User: The target is an esterase from Treponema.

Target sequence: MKKLTILMMPIFTCVLSCTSAETKMTTLLQNYTVTTAIPKAYFSTAAKQGTVHLIEYATYDYTQAARPAITKKAYVYLPYGYNADDIKGYNTLFYMHGWTGIAGELFTIGNGFIKNMFDVMIEKGDIQPLIIVAATFDNDNAPQDFSRSVDELGIFHHDFRNASRVFKLPIK

Starting binder: GLLEAKRFAAQYFIDNYPATLDKSYDLILIKEDYTDEDGNEYVVLHVQIVDADTGEVLEEFYILLYDKNDPDYR

All structures and outcomes here are computed, not measured, with each effect coming from a comparison of predicted interfaces.

If Y25L were the only difference from the starting binder, our first reference, would predicted binding stay the same?

Model: No, it would fall sharply. Binder Y25, on the first strand, rests against target N91 and makes backbone hydrogen bonds with N91 and T92. With leucine, the binder cannot be placed reliably. Leucine could still make backbone bonds, so the aromatic side chain is probably what matters.

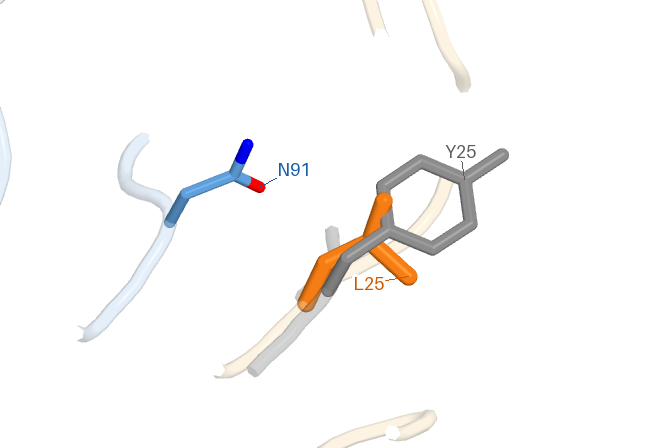
Y25L laid onto the earlier pose beside target N91, with the old side chain gray, the new one orange and target residues blue. Here and below, any dashes link polar atoms that lie close in one sampled model; a bond that most other predictions lack is treated as absent in the text.

User: How would you categorise N16V with Y17T: affinity-enhancing, reducing or neutral?

Model: Strongly affinity-reducing, by prediction. Binder N16, in the first helix, has no lasting target contact, while Y17, in the following loop, hydrogen-bonds to target K24 and makes a backbone bond with N91. The variant has no dependable pose. Threonine may be too short to replace tyrosine, though either substitution could be responsible.

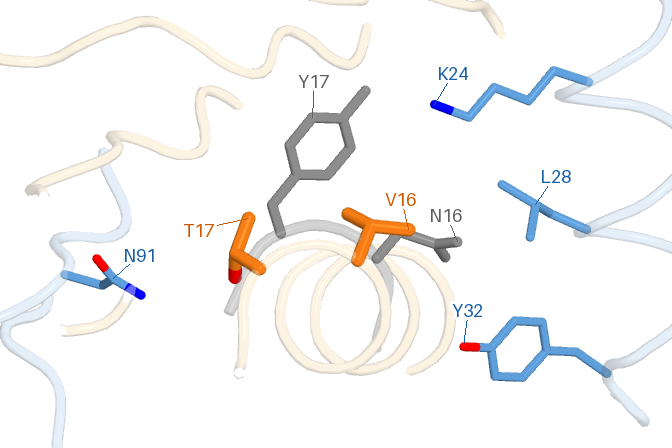
N16V and Y17T with target K24, L28, Y32 and N91.

User: What would you expect from T20W?

Model: Expect much weaker binding. Binder T20, in the same loop, only grazes target K88 and G89, and with tryptophan the placement becomes uncertain. Such light contacts do not explain the loss, though the large ring may crowd the loop.

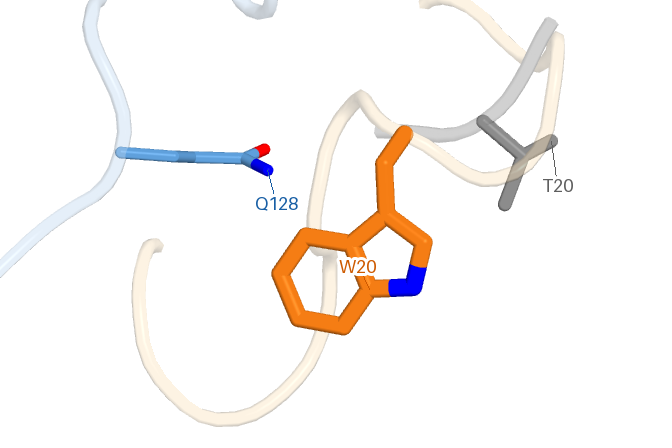
T20W laid onto the earlier pose near target Q128.

User: Would R7E with V44I leave predicted binding unchanged?

Model: No, it would decrease. Binder R7, in the first helix, brushes target T35, A37, I38, P39 and Y42, while V44, on the second strand, brushes target L7. The variant finds no convincing pose. Reversing a charge is more drastic than enlarging valine, but this round cannot separate the two.

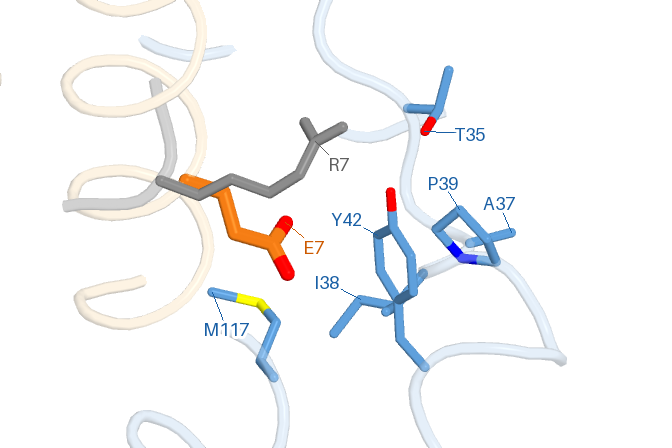
R7E with target T35, A37, I38, P39, Y42 and M117.

User: Which category fits D26Y?

Model: It is predicted to reduce affinity greatly. Binder D26, on the first strand, lies against target F94 and H157, hydrogen-bonds to H157 and forms a salt bridge with R161. Tyrosine leaves the docking unresolved, plausibly because it removes the negative charge that pairs with the arginine.

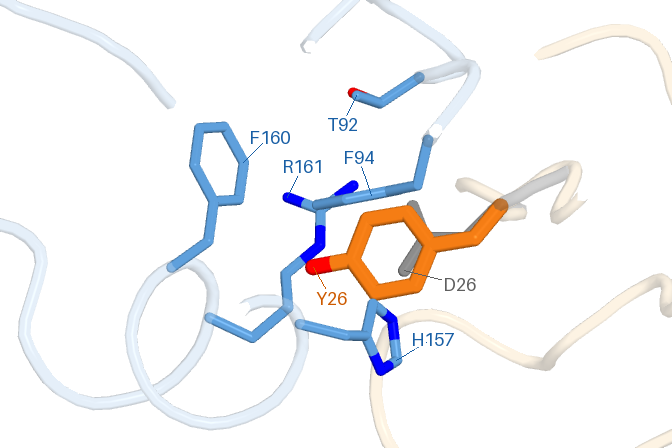
D26Y laid onto the earlier pose with target T92, F94, H157, F160 and R161.

User: What should happen with E59K?

Model: Expect stronger binding, probably. Binder E59, on the third strand, forms a salt bridge with target K24, whereas K59 lies against target M8. Lysine's long hydrocarbon stem could suit methionine, but that exchange does not clearly explain why giving up a salt bridge helps. The E59K design becomes the reference.

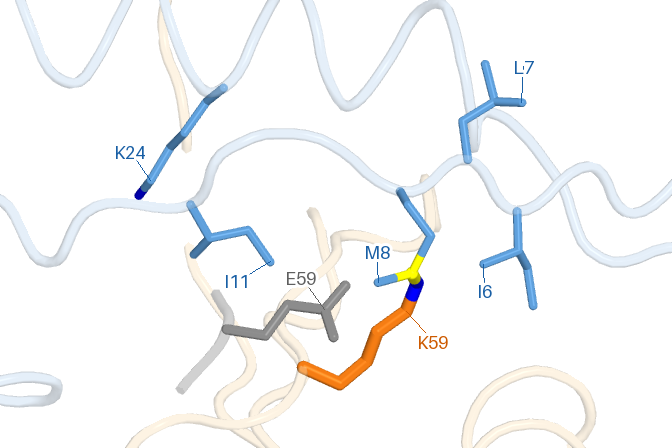
E59K with target I6, L7, M8, I11 and K24.

User: If D26T were the only change to this reference, would modelled binding hold steady?

Model: No, it would drop steeply. Binder D26 still engages target F94, H157 and R161, and with threonine no trustworthy pose emerges. A small and a large neutral replacement both fare badly, which suggests that the carboxylate matters more than size alone.

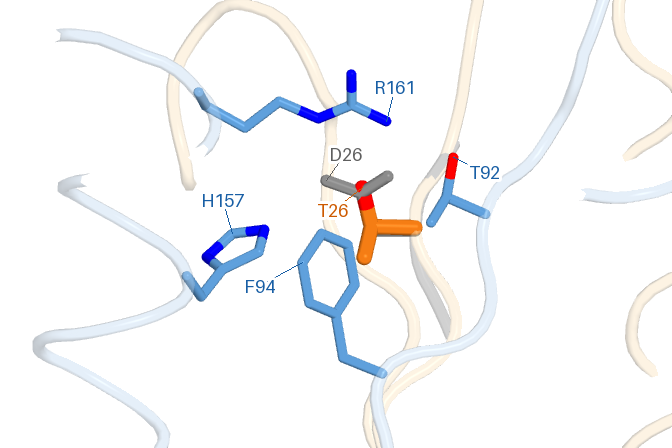
D26T laid onto the earlier pose with target T92, F94, H157 and R161.

User: How would you classify G1Y?

Model: As heavily affinity-reducing in the prediction. G1, at the binder's tip just before the first helix, makes no persistent target contact, yet tyrosine there leaves the binder without a reliable position. The contacts offer no explanation.

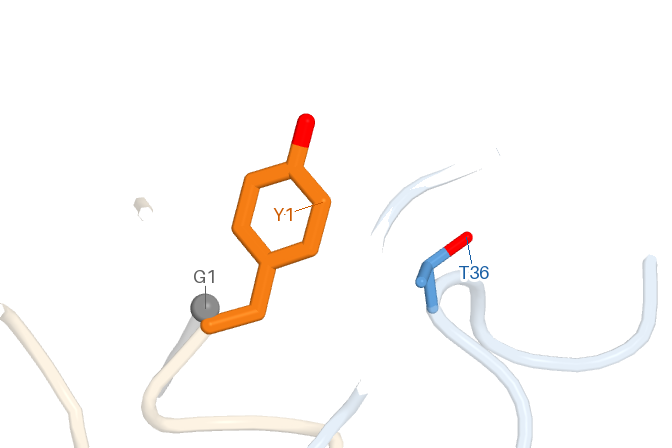
G1Y near target T36.

User: What would you expect from F8L with I28A?

Model: Expect far weaker binding. Binder F8, in the first helix, sits against target L4, I6 and V34, and I28, on the first strand, against target F94, L153 and H157. The variant's pose is uncertain. Both substitutions shrink hydrophobic side chains, so lost packing is a likely cause, though their shares are unknown.

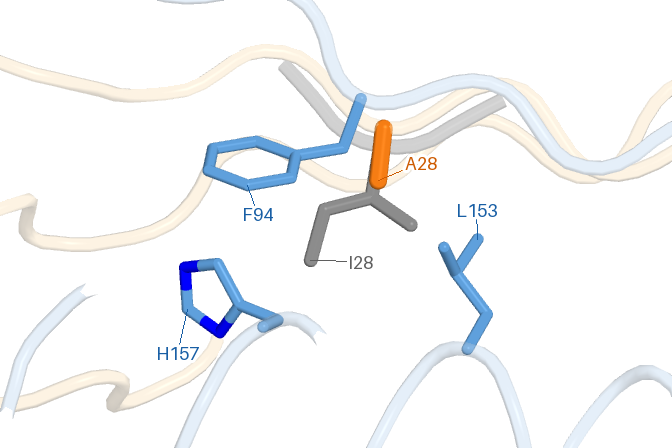
I28A laid onto the earlier pose with target F94, L153 and H157.

User: Would predicted binding be the same with I14S?

Model: No, it would rise substantially. Binder I14, late in the first helix, leans on target I127. Serine keeps that contact and adds a hydrogen bond to the backbone of target Q128. A small hydroxyl group probably suits this exposed backbone better than a hydrocarbon branch does.

The pose also shifts, separating binder F8 from target I6, binder I30 from target V150 and binder K31 from target G98, so the new bond may not be the whole story. I14S joins E59K in the reference.

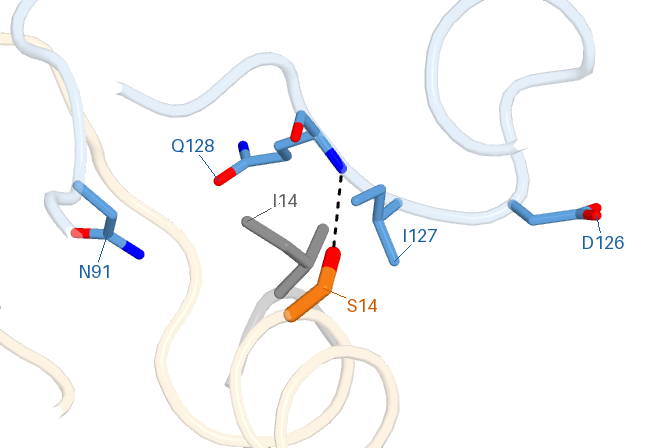
I14S with target N91, D126, I127 and Q128.

User: Is L64P affinity-enhancing, reducing or neutral?

Model: About neutral, as modelled. Binder L64, on the third strand, now only skims target Y32 and T33. Proline settles against target L29 as the pose moves. It cannot donate a backbone hydrogen bond, but L64 makes none to the target in this reference, which may explain the tolerance. The reference stays as it is.

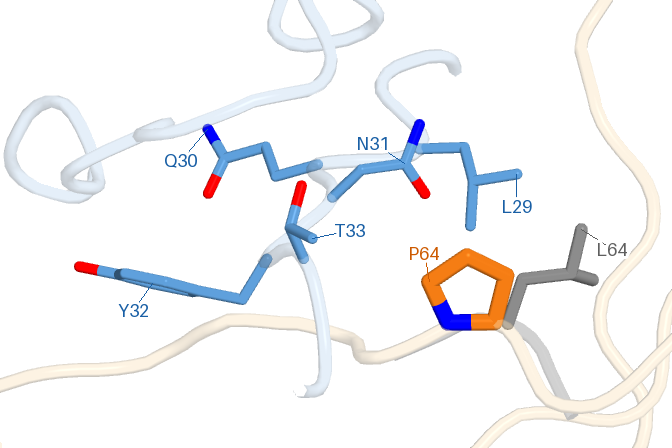
L64P with target L29, Q30, N31, Y32 and T33.

User: What should L27V with L29I do?

Model: Expect binding to weaken greatly. These binder residues pair the first strand with the target's strand, L27 through backbone bonds to target T92 and F94, and L29 to target F94 and M96. Both side chains cover target L93. The variant has no well-defined pose. Valine and isoleucine generally favor strands, but branching so near the backbone may fit this surface poorly. Neither is tested alone.

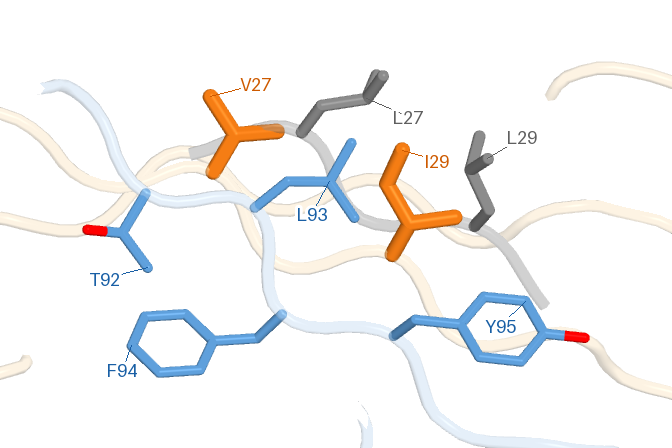
L27V and L29I with target T92, L93, F94 and Y95.

User: With P18E and E60T together, would computed binding remain the same?

Model: No, it would be far weaker. Binder P18, in the loop after the first helix, lightly touches target N91 and Q128, and E18 lies against Q128. On the binder's third strand, E60 has no steady contact, and T60 grazes target A21.

The pose shifts and binder V50 gains target H157, but binder F8 loses target V34, and binder A19 loses both its contact with target N91 and its backbone bond with Q128. Proline may hold the loop in shape, although E60T could also contribute.

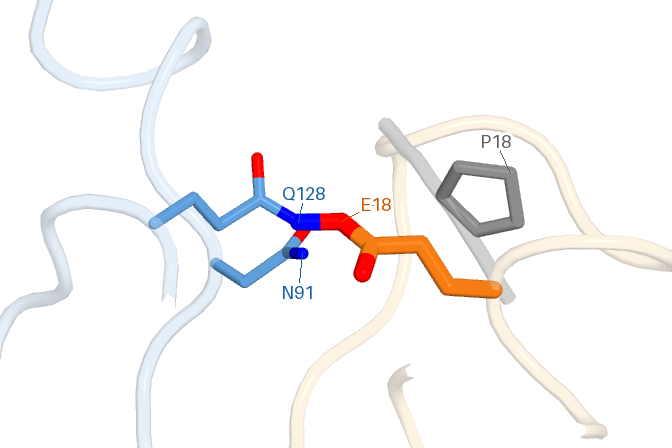
P18E with target N91 and Q128, the old binder laid onto the new pose.

User: How would you categorise L21P with L27F?

Model: Affinity-enhancing, according to the prediction. In the binder's loop, P21 brushes target K88 and G89 just as L21 does. Binder F27 keeps the backbone bonds to target T92 and F94 and the contact with L93, and also reaches N91.

As the pose adjusts, binder I28, I30 and K31 regain target F94, V150 and G98 respectively, while binder F13 and A19 leave target N91. The broad ring may cover the strand better and proline may stiffen the loop, but neither can be credited alone. Both enter the reference.

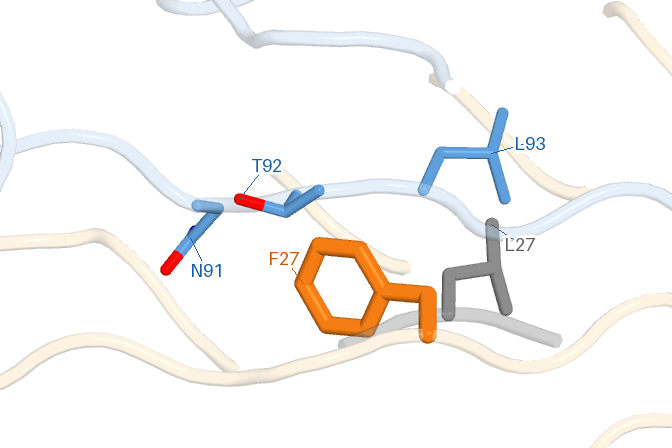
L27F with target N91, T92 and L93.

User: What would you expect from Y62W?

Model: Expect roughly unchanged binding. Binder Y62, on the third strand, has only glancing contact with target V15, N31 and Y32. Tryptophan meets target T5 in a shifted pose. This changeable edge of the interface seems to accept either ring, and the reference keeps tyrosine.

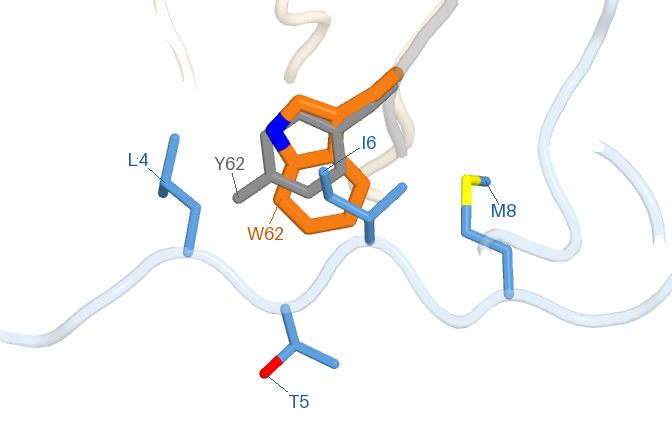
Y62W with target L4, T5, I6 and M8, the old binder laid onto the new pose.

User: If I28W were the only difference from the reference, would predicted binding stay the same?

Model: Yes, approximately. Binder I28 lies against target F94, L153 and H157, whereas tryptophan retains only F94. The pose shifts, and binder I30 loses target V150. The larger ring may compensate for the lost contacts, but it brings no clear gain, so I28 stays.

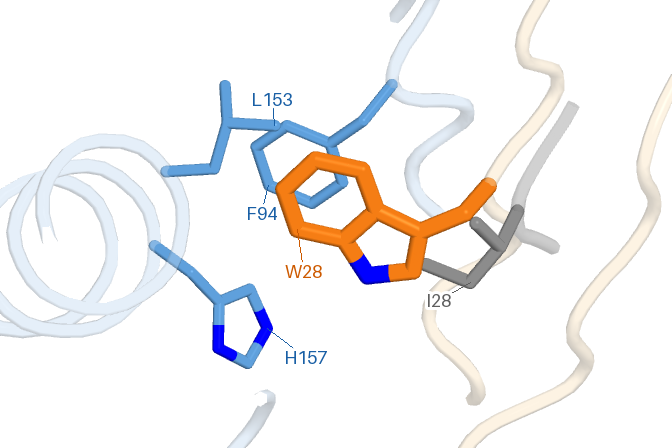
I28W with target F94, L153 and H157.

User: Which design comes out best overall?

Model: The one carrying I14S, L21P, L27F and E59K. It is predicted to bind far better than the starting binder, and its interface is modelled with confidence.

Final binder: GLLEAKRFAAQYFSDNYPATPDKSYDFILIKEDYTDEDGNEYVVLHVQIVDADTGEVLKEFYILLYDKNDPDYR

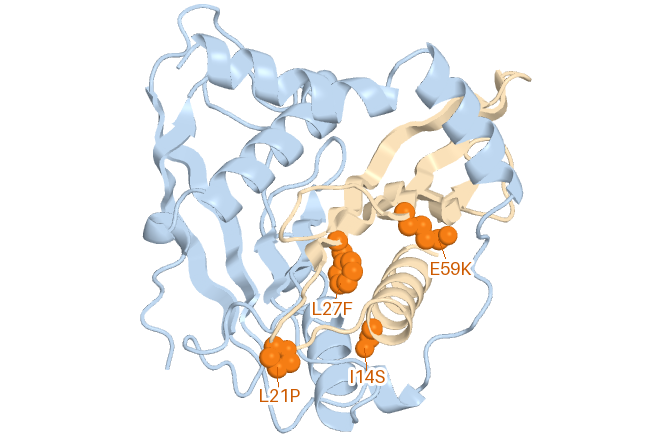
The whole final complex, with the target pale blue, the binder pale orange and the side chains that differ from the start as orange spheres.

User: What does this target want from a binder?

Model: The predictions favor a strand that pairs with the backbone of target T92, F94 and M96. Along that binder strand, they favor tyrosine at 25 against target N91, and aspartate at 26 for target H157 and R161. Hydrophobic side chains fill out the strand: binder F27 and L29 over target L93, binder I28 against target F94, L153 and H157, and binder I30 against target M96, V150 and L153.

The binder's first helix supplies another contact surface. Its L3, R7 and A10 cover a largely hydrophobic target patch that includes I38, Y42, F113, M117, F118 and M121, while binder F8 meets target Y32 and V34. At binder position 14, the predictions favor serine, a small polar residue that can bond to the backbone of target Q128. They also prefer lysine to glutamate at 59 for unclear reasons, and tolerate the changes tried at 62 and 64.

They argue against removing the charge at binder position 26, swapping Y25 for leucine, or putting large aromatics at 1 and 20. On paired evidence only, they also discourage shrinking binder F8 and I28, branching near the backbone at 27 and 29, reversing the charge of R7, and replacing Y17 or P18 in the loop between helix and strand.